Reading the interface of a minibinder for a Laribacter dehydratase

The target is a putative pterin-4-alpha-carbinolamine dehydratase from Laribacter, and the binder is a helical miniprotein of 82 residues.

Target sequence: MNPLVHQHCQTSAPPLTAADIHTLSLLVPAWKTDTGSLVRTFDFADYAATMAFAGAISWLAVRENHHPDLGIHFNRVVVHYSTHDAGGLTRNDFVCAAKLDLLYLL

Starting binder: MNEDAIKMAIMALEEILESKDAKKELPEIKFALSQFRILAEKAEKLAKEPGASKKLKALAKKLRKRLEAVEKLAEKLEKEMN

The target's site includes a helix running through Ala52, Trp59, Val62 and Arg63, a leucine-rich stretch from Leu102 to Leu106, and several residues near the N terminus. The binder faces it with its first two helices. Every structure and change in binding here is computed, and none is measured. Each variant makes one edit to the template, the best binder so far.

True or false: K7I, in the binder's first helix, strengthens predicted binding.

Result: False; it gets much weaker. Lys7 rests against the target's Met1, whereas the isoleucine variant cannot be placed reliably. A long, flexible, charged side chain may suit this edge better than a branched hydrophobic one.

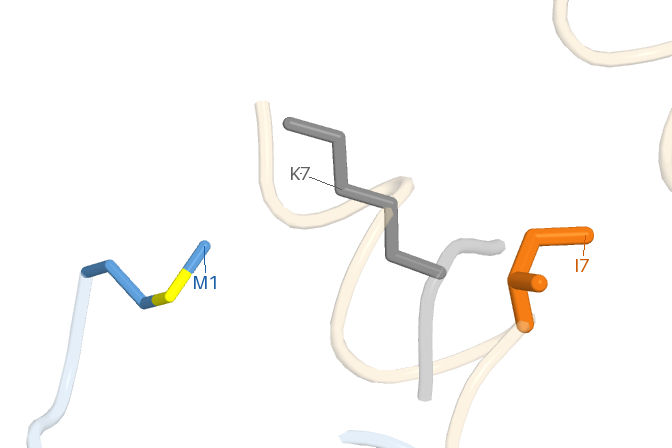
K7I overlaid on the template's pose near target Met1, with the old side chain gray, the new one orange and target residues blue. In every panel, a dashed line is a polar contact in that particular model; the discussion ignores those that don't recur across predictions.

What happens to predicted affinity when M11H is introduced into the first helix?

Result: It falls. Met11 lies against the target's His6, but histidine finds no lasting partner. New contacts elsewhere, with target Met51 and Leu106, apparently fail to make up for losing the pliable methionine.

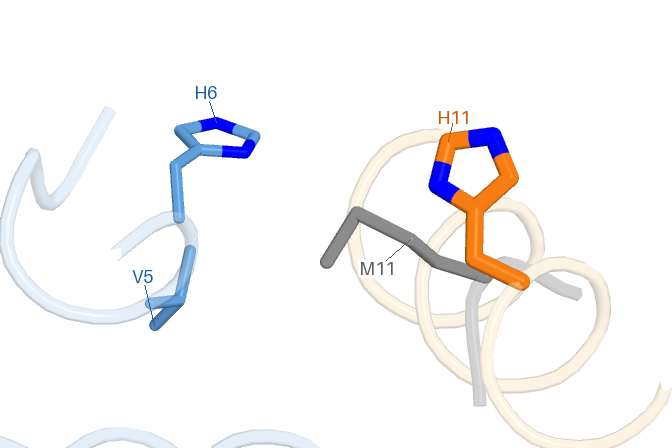
M11H beside target Val5 and His6.

What would you expect E25R, in the second helix, to do to binding?

Result: Weaken it greatly, by prediction. Glu25 touches the target's Val62, and with arginine no dependable arrangement emerges. Repulsion from nearby target Arg63 could contribute in this template.

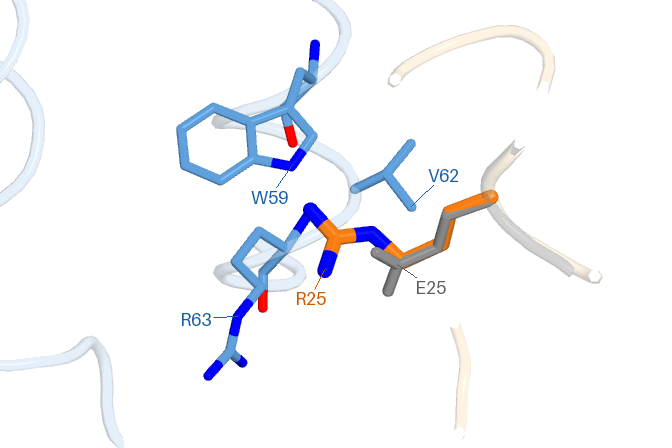
E25R overlaid on the template's pose, with target Trp59, Val62 and Arg63.

In what direction, if any, would M8F in the first helix move binding?

Result: Upward, as modelled. Met8 reaches the target's Lys99 and Leu102; phenylalanine keeps both and adds Val5 and Leu103, which binder Phe36 now also meets. The ring probably fills this largely hydrophobic patch more completely. M8F enters the template.

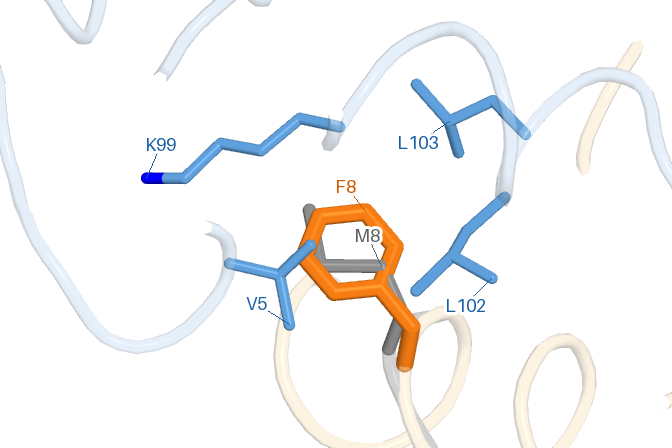
M8F among target Val5, Lys99, Leu102 and Leu103.

Would you rate A12L, one turn further along, as positive, negative or null for affinity?

Result: Strongly negative in the prediction. Ala12 sits against the target's Trp59, and the leucine variant has no trustworthy placement. There may be room for little more than a methyl group.

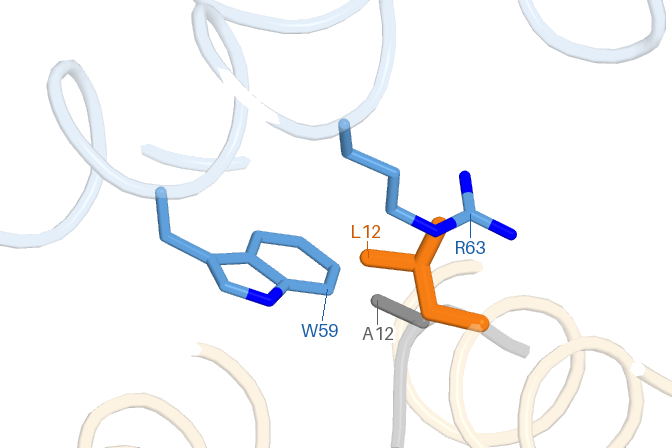
A12L beside target Trp59 and Arg63.

True or false: N2L, at the start of the first helix, strengthens binding.

Result: False; predicted binding is essentially unchanged. Asn2 touches target Leu106, while leucine touches Leu105, and binder Leu39 makes the same switch. Trading one leucine neighbor for another seems to gain nothing.

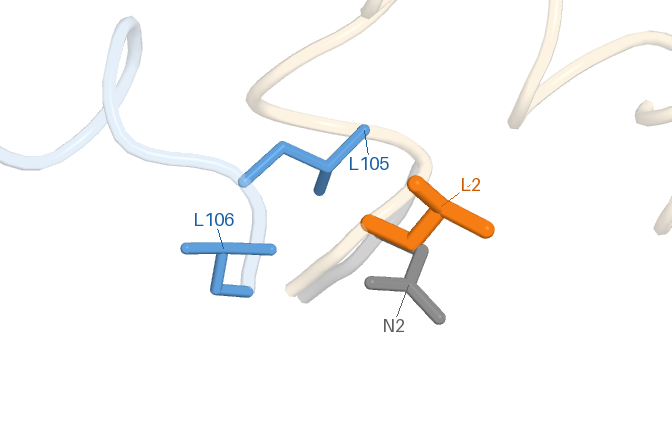
N2L with target Leu105 and Leu106.

What happens to affinity when A32L is introduced into the second helix?

Result: Computed affinity falls sharply. Ala32 meets target Trp59, and leucine adds Ala56, but binder Phe31 and Ser34 lose target Ala54 and Ala52, respectively. Despite gains elsewhere, the extra bulk may disturb how the helices lie together.

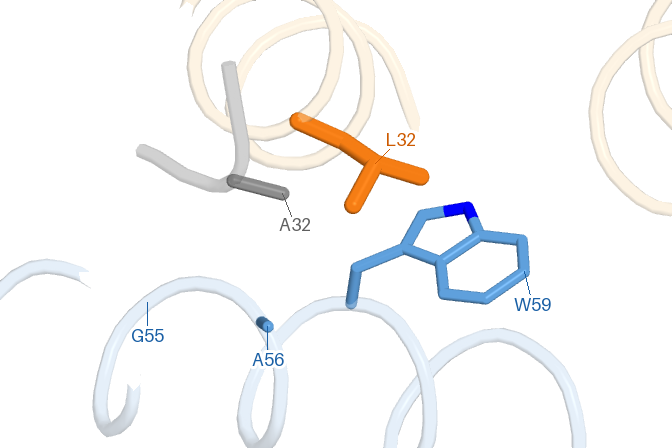
A32L with target Gly55, Ala56 and Trp59.

And what would you expect from the smaller side chain of A32G?

Result: Much weaker predicted binding. Glycine only grazes target Trp59, and binder Ile16 loses that ring, although Phe8 and Phe31 gain it. The alanine methyl probably supplies both a close fit and helix stability.

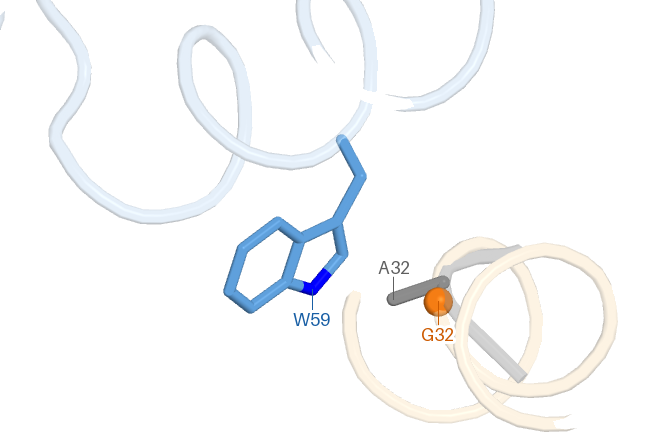
A32G near target Trp59, with the template overlaid on the variant's pose.

In what direction would I16V, in the first helix, move binding?

Result: Modelled binding stays put. Both side chains reach the target's Trp59, so isoleucine's extra carbon appears dispensable.

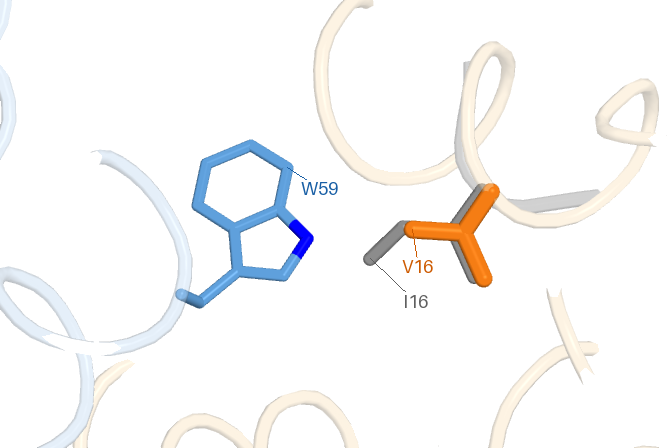
I16V beside target Trp59.

Is Q35N, in the second helix, positive, negative or null for affinity?

Result: Null, by prediction. Like glutamine, asparagine lies against target Ala52, Phe53 and Ala56 and hydrogen bonds to the Leu103 backbone. The bond to the Phe53 backbone goes, perhaps offset by one from binder Lys42 to the target's Leu105 backbone.

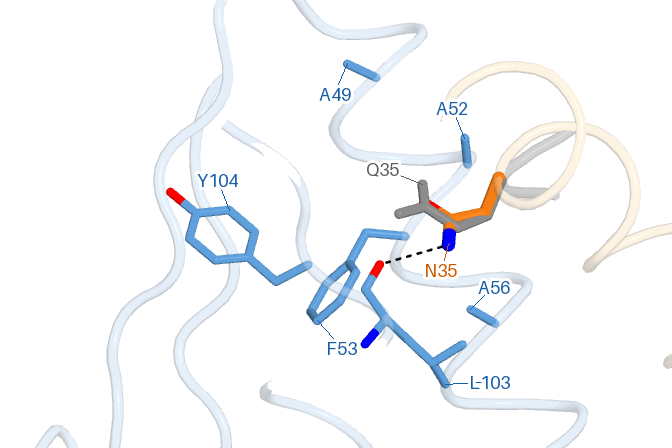
Q35N with target Ala49, Ala52, Phe53, Ala56, Leu103 and Tyr104.

True or false: I6L, early in the first helix, strengthens binding.

Result: False; predicted binding gets weaker. Ile6 leans on target Leu106, while leucine holds no consistent contact. Binder Asn2 also loses Leu106, and binder Leu39 loses target Leu103. Since the side chains are isomers, shape is the likely cause.

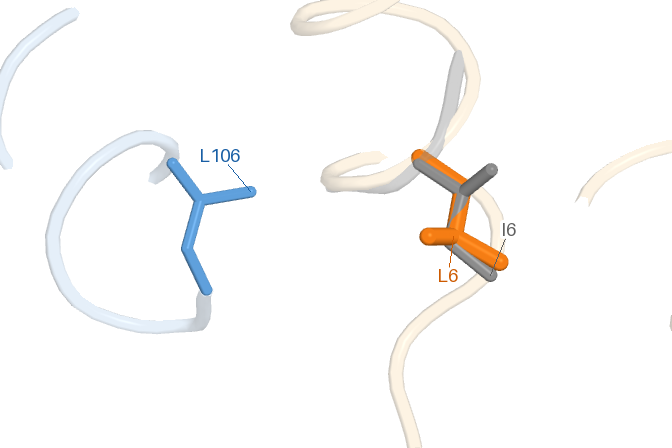
I6L near target Leu106.

What happens to affinity when E25I is introduced?

Result: Modelled affinity falls steeply. Isoleucine gives up glutamate's contact with target Val62, and binder Phe36 and Leu39 both part from target Leu103. Those distant losses suggest that the second helix sits differently.

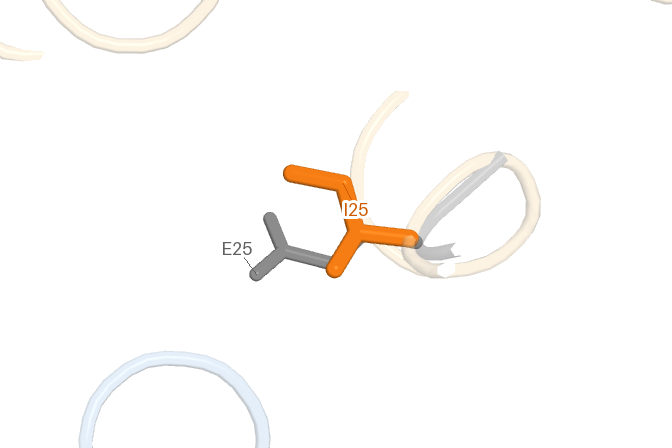
E25I, with the template overlaid on the variant's pose and no target residue near enough to draw.

What would you expect E28Y, in the second helix, to do to binding?

Result: Strengthen it, according to the prediction. Tyrosine meets the same target residues as glutamate, Ser58, Trp59 and Val62, while binder Phe31 loses target Ala54. The contacts alone do not explain the gain, but an aromatic ring plausibly suits this mostly nonpolar surface better than a charge. E28Y joins M8F in the template.

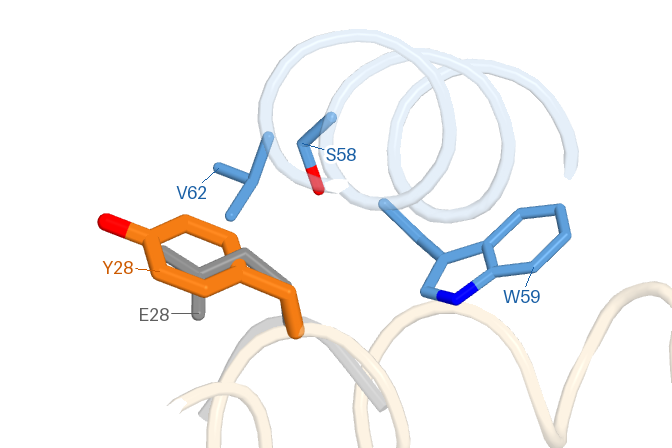
E28Y against target Ser58, Trp59 and Val62.

In what direction would E25R move binding in this template?

Result: Predicted binding stays about level. Glu25 now only skims the target; arginine reaches its Val62 and Arg63, bringing like charges together, and binder Glu15 gains contacts with target His8 and Arg63. The same edit was very costly before M8F/E28Y, so firmer anchoring may make this position more forgiving.

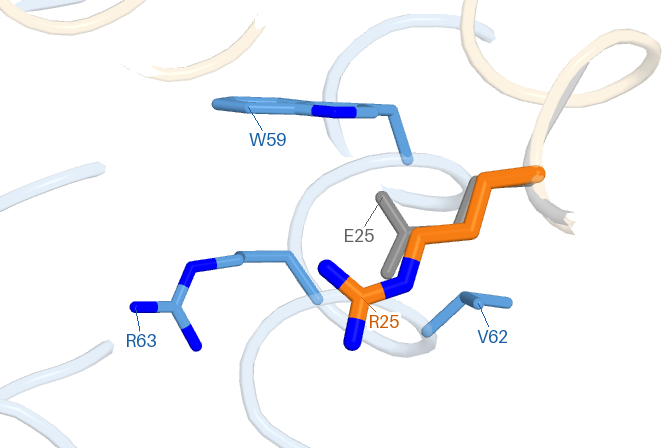
E25R with target Trp59, Val62 and Arg63.

How would you rate E25D: positive, negative or null?

Result: Null for computed affinity. Glutamate brushes target Trp59, Val62 and Arg63, and aspartate brushes only Val62. The charge is kept, and there is apparently little contact to lose.

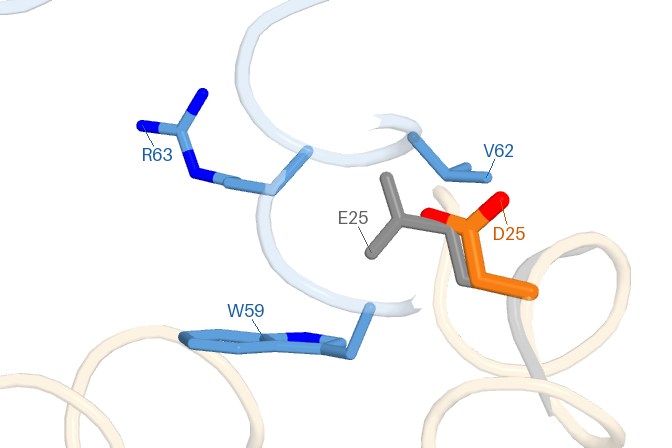
E25D with target Trp59, Val62 and Arg63.

True or false: A32R strengthens binding.

Result: False; modelled binding gets far weaker. Alanine nestles against target Trp59, whereas the arginine variant finds no convincing position. With leucine and glycine also faring poorly, this spot seems sized for alanine.

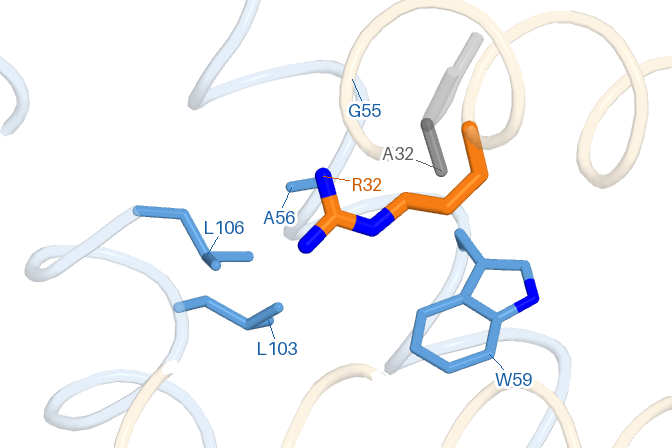
A32R with target Gly55, Ala56, Trp59, Leu103 and Leu106.

What happens to affinity when L39M is introduced into the second helix?

Result: Predicted affinity rises. Leucine touches target Leu103 and Leu106; methionine keeps Leu103 and exchanges Leu106 for Leu105, which binder Asn2 also gains. An unbranched chain may adapt better to the target's tail. L39M is carried forward.

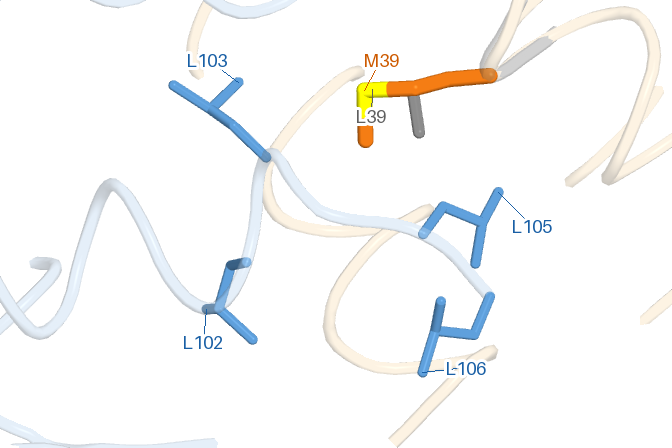
L39M among target Leu102, Leu103, Leu105 and Leu106.

What would you expect S34P, within the second helix, to do to binding?

Result: Next to nothing, as computed. Proline keeps serine's contact with target Ala52, while contacts along the target's tail shift or drop away. Proline often disrupts helices, and the contacts leave its tolerance here unexplained.

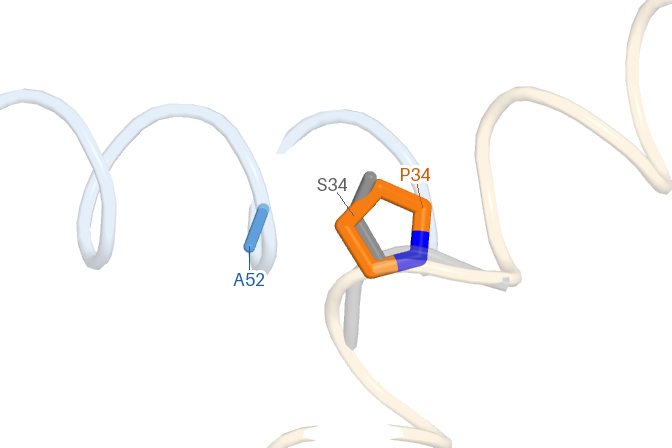
S34P beside target Ala52.

In what direction would F31A, in the same helix, move binding?

Result: In neither; predicted binding holds steady. Alanine meets target Gly55 just as phenylalanine does, suggesting that the ring adds little in this template.

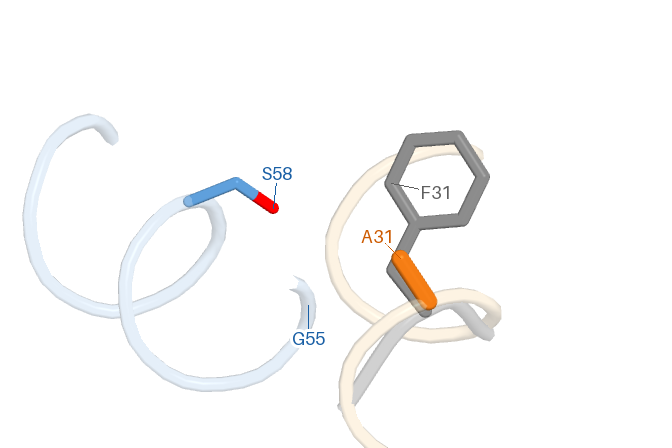
F31A with target Gly55 and Ser58.

The best design overall is M8F/E28Y/L39M, predicted to bind far better than the starting binder.

Final sequence: MNEDAIKFAIMALEEILESKDAKKELPYIKFALSQFRIMAEKAEKLAKEPGASKKLKALAKKLRKRLEAVEKLAEKLEKEMN

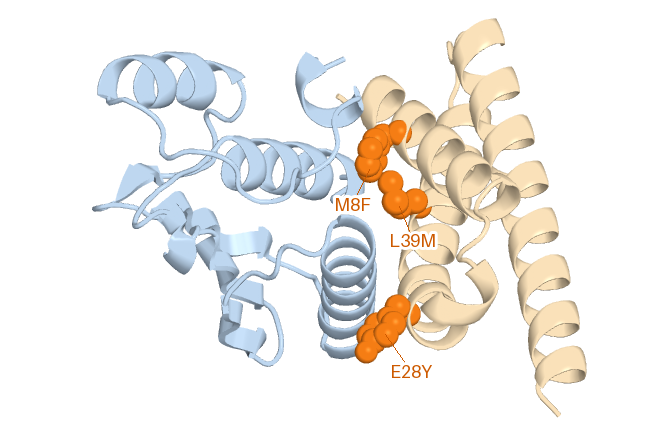
The final complex, with the target pale blue, the binder pale orange and the M8F/E28Y/L39M side chains as orange spheres.

What, then, does this target want? The predictions favor well-fitted nonpolar contact in two areas. Along the target's leucine-rich end, they prefer an aromatic Phe8, a flexible Met39 and isoleucine over leucine at binder position 6. Around target Trp59, they favor an aromatic Tyr28 and small alanines at binder positions 12 and 32, with isoleucine or valine at 16. Polar contacts complete the modelled interface: binder Glu15 forms a salt bridge with target Arg63, and either amide at binder position 35 bonds to the target's Leu103 backbone.

The predictions argue against bulk at binder positions 12 and 32, glycine at 32, isoleucine at 7 and histidine at 11. Positions 2, 31 and 34 tolerate the edits tried. Position 25 is safest left acidic, since the predicted cost of replacing that charge depends on the rest of the binder.